# A Nanobody Against a HipA N-Terminal Domain Protein

A tryptophan, with its broad indole ring, stood out in a site of helices and loops on the HipA N-terminal domain-containing protein from Burkholderiaceae. This protein was the target for a nanobody, altered one candidate at a time. Every structure and binding verdict below came from computation, and none from experiment.

Target sequence: MAERVLVASINGAPVGELHEASDAWSFRYDAAWLGDPHAFALSPALPLQPGALADGSTLRPVQWYFDNLLPEDGQRALLARDASIRNEADAFALLAHYGAESAGSLTLLPPGRGPATA

Starting nanobody: QVQLVETGGGLVQAGGSLRLSCAASGRTLSNYNIAWFRQAPGTEREFVALINRRGHTAYADSVKGRFVISRDNDKNMAYLQMNSLKSEDTAIYYCGALREIPGDVEELERNVDYWGQGTQVTVSS

Modelled complex:
């Protein structure tokens, strides 16, 4: 299967879905999030809109935003090694492995993995 | 409002270098992504380079490896270092400030909120 998916949530509330296929990233805000009058964009680079925000071959605003959540340089290499991820440049794999522990209130989890399962 | 002024253009021999500057006033550039475009006579304006708010960069294929975009938010400036210049680089160069970057480069120009007046770069053989 060529597509990878992570659900983005803020404080447990779903915000949207991050998709990657063939090195093309896209992000779609959850419809409930878009309808919430208190909702906000994750970044000015990812404006609130009903359609997918899709990367192109040259401009990659989706990938750039999510990659920026990860450490750089030597710390990134250590995270990749600790996760047994062969390619430390594979930001999606790193986010999938570490997404429950991302900085701030934002989490990235595989589909069907809610914040609480008690 | 943001006002943008490009400087640093001029005449240069092929193989030479120029550094363009884009100075902003009115508001800080720290909240904007910055792109450079160029337009030769009789052609459409084309994308050259972009730097987002966090420092990620993108380049047109025709300039990759020769041009370097950068920004200095403390000085409210953006720069385009142009090396190994060729005659086909001759154009008016424009900086633009934008809040939203589309994924499709063909849509980028429409997303520019503020434009500079342009600076001429002429590369002689």
């Amino acid at each position: 299967m060529a597509e990878r998916v992570l659900v983005a949530s803020i404080n447990g509330a779903p915000v949207g879905e991050l998709h990657e296929a063939s090195d093309a990233w896209s992000f779609r805000y959850d419809a409930a999030w878009l309808g919430d009058p208190h909702a906000f964009a994750l970044s000015p680079a990812l404006p609130l809109q009903p359609g997918a925000l899709a990367d192109g071959s040259t401009l990659r605003p989706v990938q750039w935003y999510f990659d920026n959540l990860l450490p750089e340089d030597g710390q990134r290499a250590l995270l990749a090694r600790d996760a047994s991820i062969r390619n430390e440049a594979d930001a999606f794999a790193l986010l999938a492995h570490y997404g429950a522990e991302s900085a701030g209130s934002l989490t990235l989890l595989p589909p069907g993995r809610g914040p609480a399962t008690a | 409002q943001v006002q943008l002024v490009e400087t640093g253009g001029g005449l240069v021999q092929a193989g030479g270098s120029l550094r363009l500057s884009c100075a902003a006033s009115g508001r800080t550039l720290s909240n904007y992504n910055i792109a450079w475009f160029r337009q030769a006579p009789g052609t459409e304006r084309e994308f050259v380079a972009l730097i987002n708010r966090r420092g990620h960069t993108a380049y047109a294929d025709s300039v990759k490896g020769r041009f370097v975009i950068s920004r200095d938010n403390d000085k409210n400036m953006a720069y385009l270092q142009m090396n190994s210049l060729k005659s086909e680089d001759t154009a008016i160069y424009y900086c633009g400030a934008l809040r939203e970057i589309p994924g499709d480069v063909e849509e980028l120009e429409r997303n520019v909120d503020y434009w500079g007046q342009g600076t001429q770069v002429t590369v002689s053989s």

Numbering runs sequentially along each chain and follows no antibody scheme. Each candidate was built on and compared with the parent, the best design up to that point. The first parent had no reliable modelled position on the target, so its contacts were unknown.

## 1. R54Y

The first candidate exchanged a positively charged arginine in the binder's CDR2 loop for an aromatic tyrosine. Relative to the parent, R54Y made the nanobody a poorer predicted binder. Neither had a trustworthy pose, so no contact could explain the decline, and the arginine stayed.

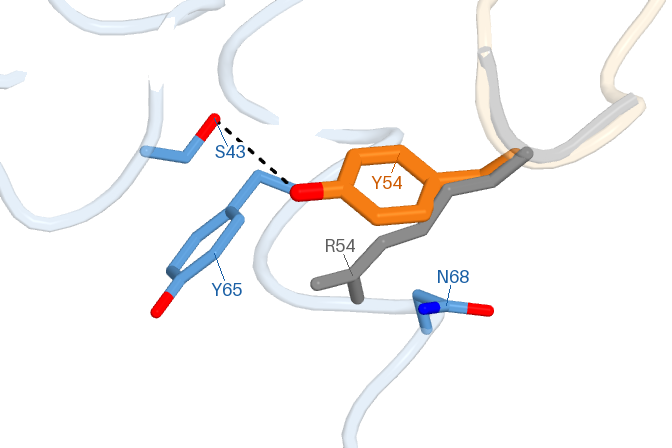
R54Y near target S43, Y65 and N68, with the old side chain gray, the new one orange and the target's residues blue. Here and below, any dashes link polar atoms that lie close in one sampled model; the text follows the consensus of the predictions, so the two can differ.

## 2. N52T

Also in CDR2, the amide of N52 gave way to the branched, hydroxyl-bearing side chain of threonine. For the N52T variant, the computed affinity held about steady. Its placement remained uncertain, and the replacement was not carried forward.

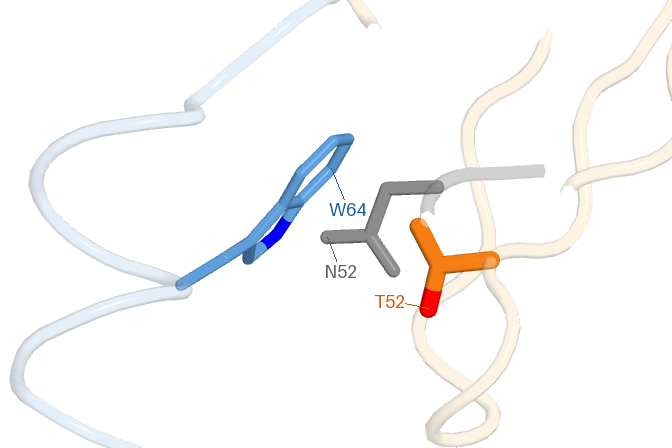
N52T beside target W64.

## 3. E107D

This replacement shortened an acidic side chain in the binder's CDR3 loop while preserving its charge. With E107D swapped in, the nanobody ended up a weaker binder in the prediction. There was still no dependable pose to show why, and glutamate was retained.

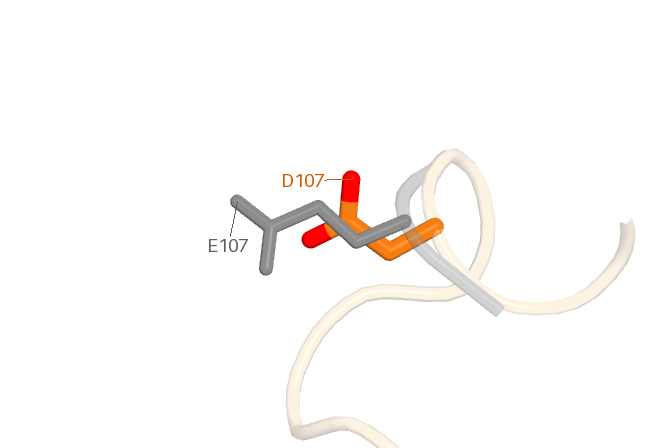
E107D, with no target residue close enough to draw.

## 4. G103I

The binder's G103, a flexible CDR3 residue without a side chain, became a branched, hydrophobic isoleucine. Compared with the parent, G103I gave a poorer predicted binder. The added hydrophobic bulk did not settle the nanobody on the target, and the candidate was dropped.

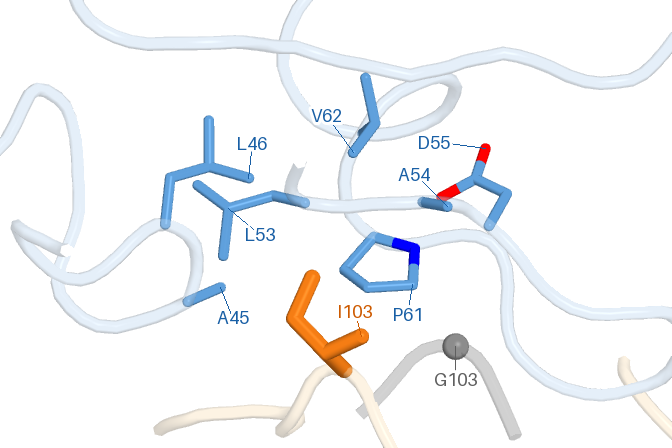
G103I among target residues including A45, L53, A54 and P61.

## 5. I101L + G103N

Within CDR3, isoleucine became its isomer leucine and glycine became a polar asparagine. For the I101L + G103N variant, the modelled affinity declined. The pose stayed unresolved, and the loss could not be assigned to either replacement. The parent remained the starting design.

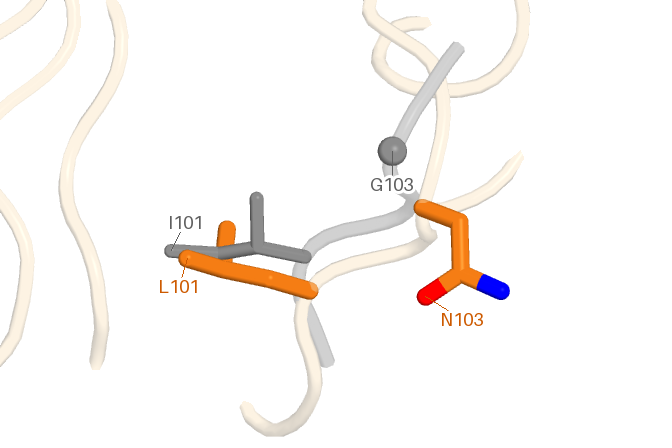
I101L + G103N, with no target residue within drawing range.

## 6. R53K

At the binder's R53 in CDR2, lysine preserved the positive charge but traded a flat guanidinium group for a compact amine. Once R53K was introduced, the nanobody was expected to bind more weakly. Without a credible pose the cause was unknown, and arginine was kept.

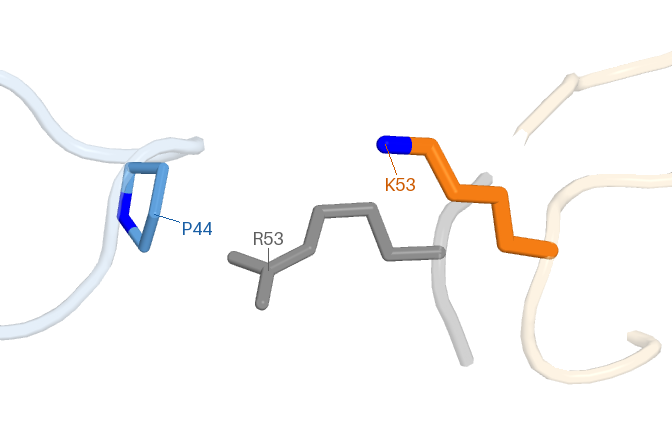
R53K near target P44.

## 7. G103Y

The glycine at binder position 103, still without known contacts, was next replaced by tyrosine. Relative to the parent, G103Y made the nanobody a far better predicted binder, and this candidate became the parent.

A well-defined pose now appeared. Y103 lay against the target's A45, P47, L53 and P61 and hydrogen-bonded to the backbone of target A54. Proline rings and leucine offer good surfaces for an aromatic ring, while exposed backbone can satisfy a hydroxyl. Tyrosine probably anchored the loop by meeting both needs, which isoleucine and asparagine were less equipped to do.

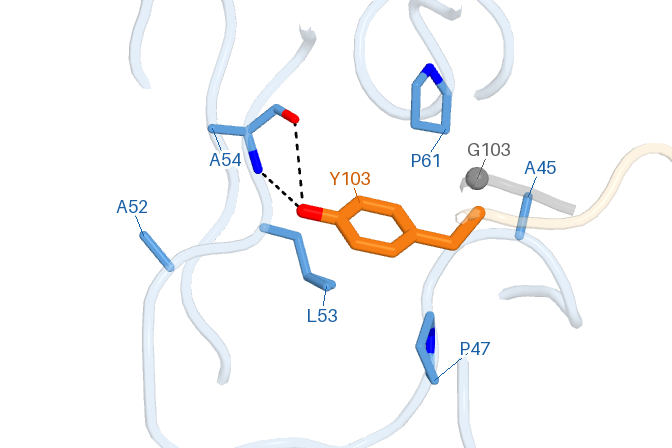
G103Y with target A45, P47, A52, L53, A54 and P61.

## 8. A58F + L108Y

Aromatic residues replaced the binder's A58 in CDR2, which rested against target T58 and W64, and L108 in CDR3, which only grazed target L59. For the A58F + L108Y variant, the predicted affinity fell steeply.

The nanobody no longer had a reliable pose. A ring may have been too large for the space that alanine occupied, although the tyrosine could also have been responsible. Both replacements were discarded.

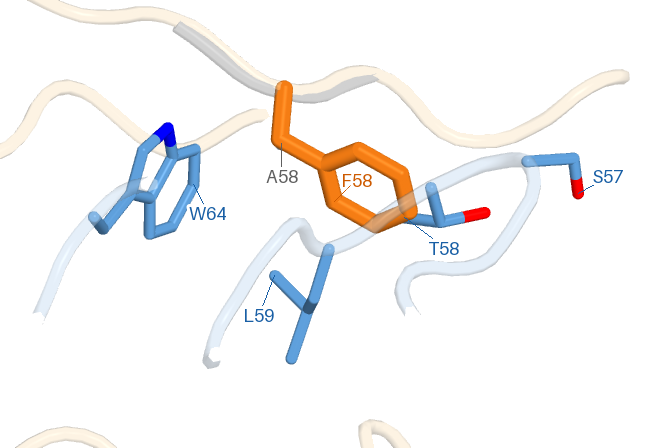
A58F with target S57, T58, L59 and W64.

## 9. I101L + P102Y

This candidate altered neighbouring CDR3 residues: I101, which leaned on target W64, and P102, which brushed target A45 and L59. With I101L + P102Y swapped in, the nanobody ended up a stronger predicted binder and became the new parent.

L101 kept the contact with W64 and formed a backbone-to-backbone hydrogen bond with target A45, while Y102 packed against target P44. Elsewhere, the binder's R54 gained a salt bridge to target D67, its A58 shifted from target T58 to L59, and its Y103 lost touch with A45. Removing proline frees a backbone NH and relaxes the chain, which may have let the loop fit more closely. This comparison could not divide the credit between the replacements.

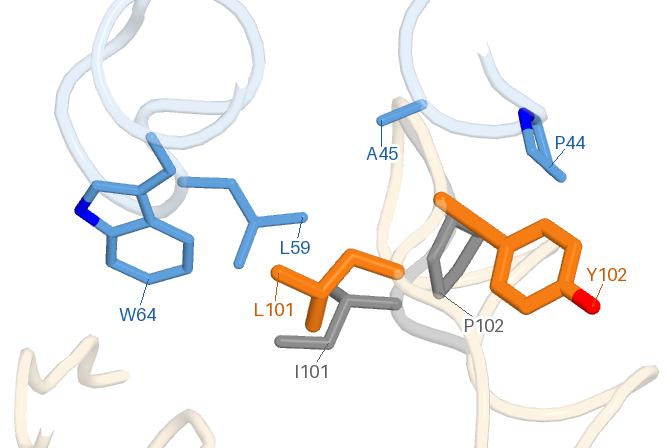
I101L + P102Y with target P44, A45, L59 and W64.

## 10. V105G

The binder's V105 in CDR3 packed against target L59, and glycine removed its side chain entirely. Measured against the parent's model, V105G made the nanobody a far poorer predicted binder.

The pose became uncertain. Losing a hydrophobic contact and loosening the loop could both have contributed, and valine stayed.

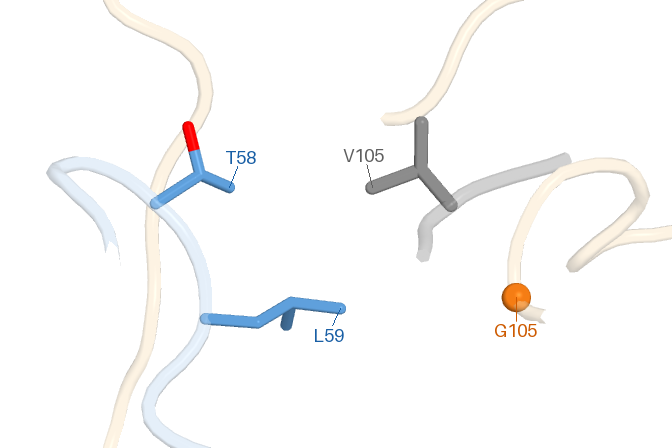
V105G beside target T58 and L59.

## 11. R54I

Isoleucine replaced the binder's R54, which formed salt bridges with target D67 and E72. The arginine also hydrogen-bonded to N68 and to the backbone of D67, N68 and L70, and packed against N68 and E72, though it lay near the like charge of target R76. For the R54I variant, the computed affinity dropped sharply.

The nanobody took a different pose, with I54 against target P44 and P47. A hydrocarbon side chain can neither pair with acids nor donate hydrogen bonds, so the likely cause was the loss of this polar network. The parent was unchanged.

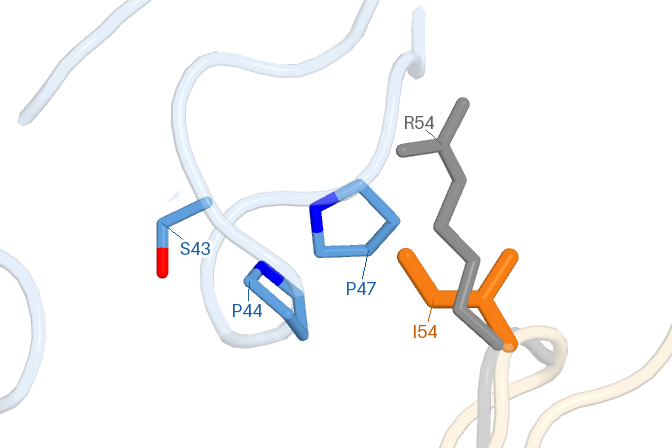
R54I with target S43, P44 and P47.

## 12. V105P

The binder's V105, still in contact with target L59, was exchanged for proline, which is similar in size but constrains the backbone. With V105P in place, the nanobody ended up a much weaker binder in the model, and the candidate was set aside.

P105 still packed against L59. The binder's R54 lost its salt bridge to target D67 and gained a hydrogen bond to the backbone of target P71. These modest changes did not readily explain so large a fall. Since glycine had also fared badly, the position may have governed loop shape as well as packing.

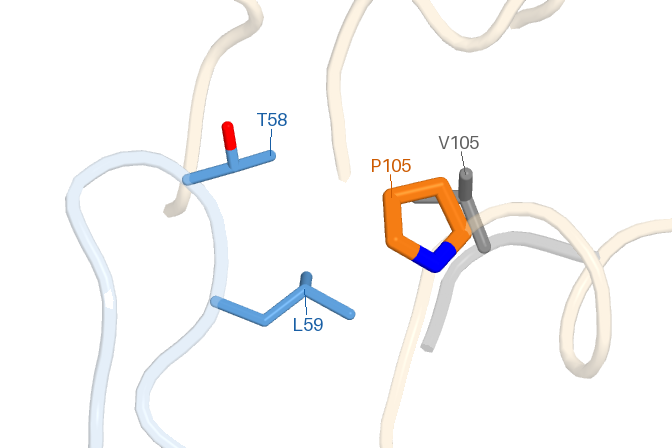
V105P beside target T58 and L59.

## 13. Y103I

Isoleucine replaced the binder's Y103, which packed against target P47, L53 and P61 and hydrogen-bonded to the backbone of target A54. Relative to the parent, Y103I made the nanobody a far poorer predicted binder.

No dependable pose remained, just as when isoleucine had first occupied this position. Hydrophobicity alone was apparently insufficient, and the patch probably called for the ring's reach, the hydroxyl, or both. Tyrosine was retained.

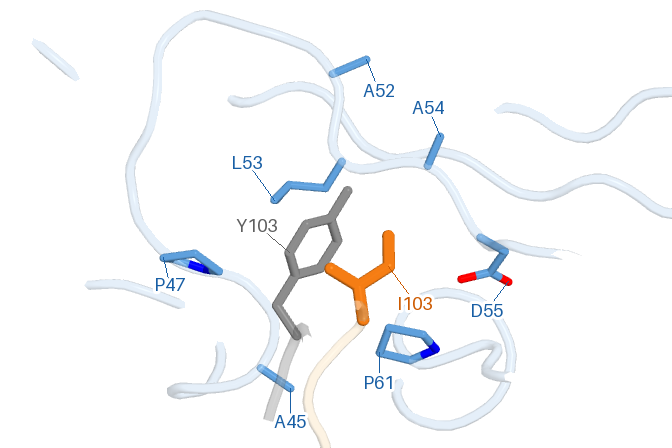
Y103I among target residues including P47, L53, A54 and P61.

## 14. A58G

The binder's A58 now packed against target L59 and W64, and glycine took away its methyl group. For the A58G variant, the predicted affinity improved, and it took over as parent.

G58 made only glancing contact with target T58 and W64, and the binder's L101 lost its packing against W64. However, the backbone of the binder's Y59 gained hydrogen bonds to target T58, including to its backbone. Removing the methyl probably let the main chains draw together. That reading also fitted the poor showing of the candidate with phenylalanine here, though that one had also carried L108Y.

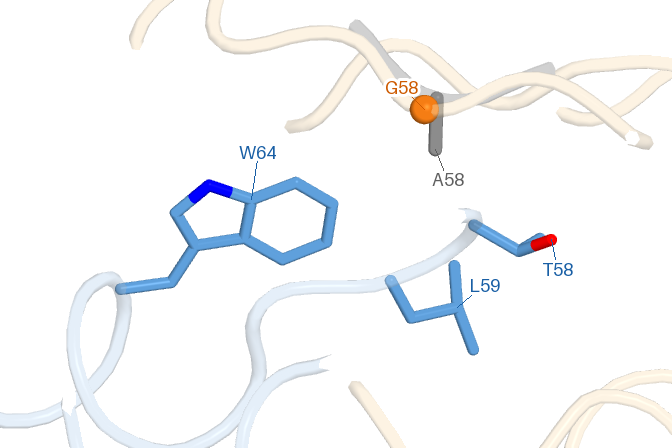
A58G with target T58, L59 and W64.

## 15. Y102L

The binder's Y102, whose ring lay against target P44, became an aliphatic leucine. With Y102L swapped in, the nanobody was predicted to be a weaker binder, so tyrosine stayed.

L102 only skimmed target P44, A45 and L59. The binder's L101 regained contact with target W64 and its V105 reached target T58, but other contacts disappeared: E100 no longer packed against target P44, L101 lost its backbone bond with A45, and R54 lost its bond to the backbone of target D67. The aromatic ring thus seemed to help seat the surrounding loop.

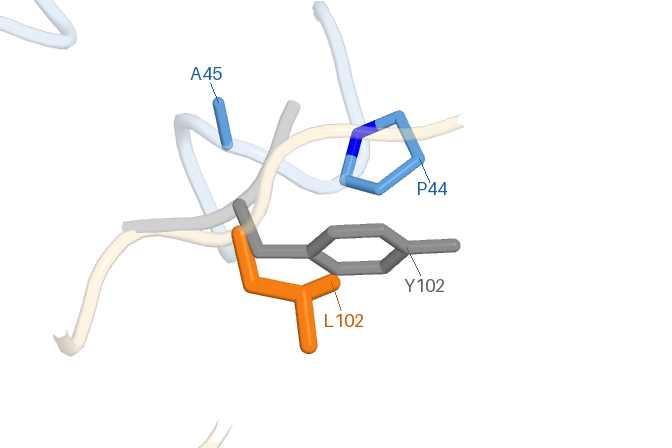
Y102L with target P44 and A45.

## 16. R54S

A small, polar serine replaced the binder's R54. In this parent the arginine formed a salt bridge with target E72, hydrogen-bonded to N68 and the backbone of D67 and L70, and packed against N68 and E72, still close to target R76. Compared with the parent, R54S gave a far poorer predicted binder.

The pose changed, leaving S54 against target P44. Serine can form hydrogen bonds, but it is short and, like the tyrosine and isoleucine tried here, uncharged. Arginine's combination of reach, charge and hydrogen-bond donors was probably what mattered, and it was kept.

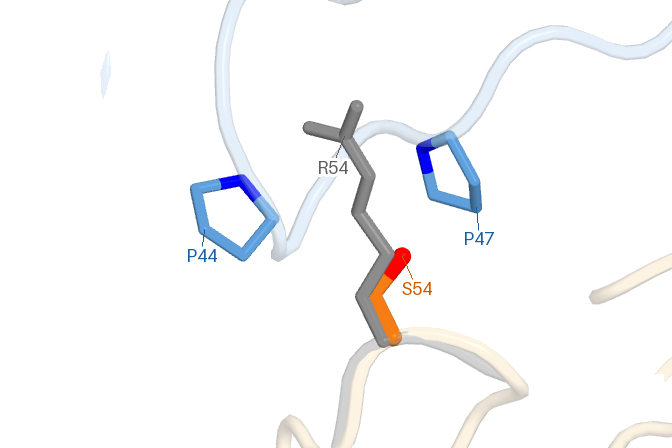
R54S with target P44 and P47.

## 17. Y59L

Leucine replaced the binder's Y59 in CDR2, whose backbone hydrogen-bonded to target T58. For the Y59L variant, the modelled affinity was essentially unchanged, and the parent stood.

L59 still bonded to target T58 through its own backbone, although the link to the threonine's backbone was lost. The side chain probably mattered little because this residue engaged the target through its main chain.

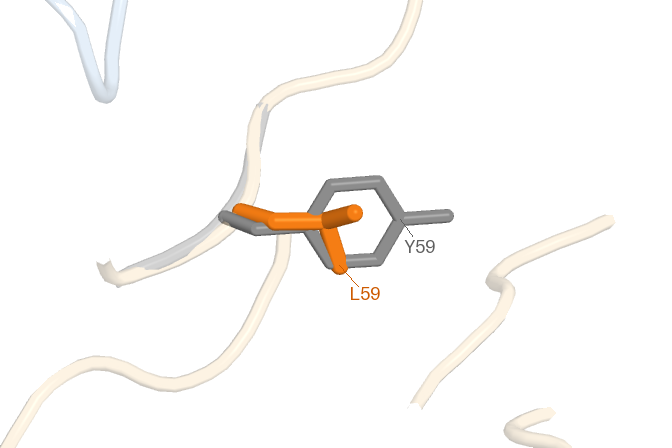
Y59L, with no target residue near enough to draw.

## What the target favored

The best design was candidate 14, carrying A58G + I101L + P102Y + G103Y. It had a confidently modelled interface and was predicted to bind far better than the starting nanobody.

Final nanobody: QVQLVETGGGLVQAGGSLRLSCAASGRTLSNYNIAWFRQAPGTEREFVALINRRGHTGYADSVKGRFVISRDNDKNMAYLQMNSLKSEDTAIYYCGALRELYYDVEELERNVDYWGQGTQVTVSS

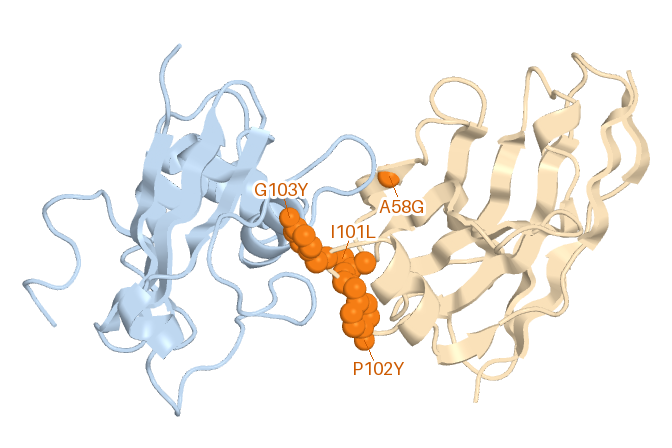
The whole final complex, with the target pale blue, the binder pale orange and the side chains that differ from the start as orange spheres.

The predictions favored a tyrosine at binder position 103, covering target P47, L53 and P61 and bonding to the backbone of A54, and an arginine at binder position 54, reaching the polar patch around target D67, N68, L70 and E72. They also preferred tyrosine at 102 against target P44, valine at 105 against target L59, and glycine at 58, which apparently let the neighbouring backbone meet target T58.

The binder's L101 bonded to target A45 through its backbone, though the value of its side chain was never isolated. Further contacts were modelled but never tested alone: the binder's L50 and H56 lay against target W64, F47 against T58, E100 against P44 and L108 against L59, while its D61 and K64 hydrogen-bonded to target S57.

Binder position 59 tolerated leucine. The predictions argued against uncharged residues at 54, aliphatic substitutes for the tyrosines at 102 and 103, glycine or proline at 105 and, less certainly, bulk at 58.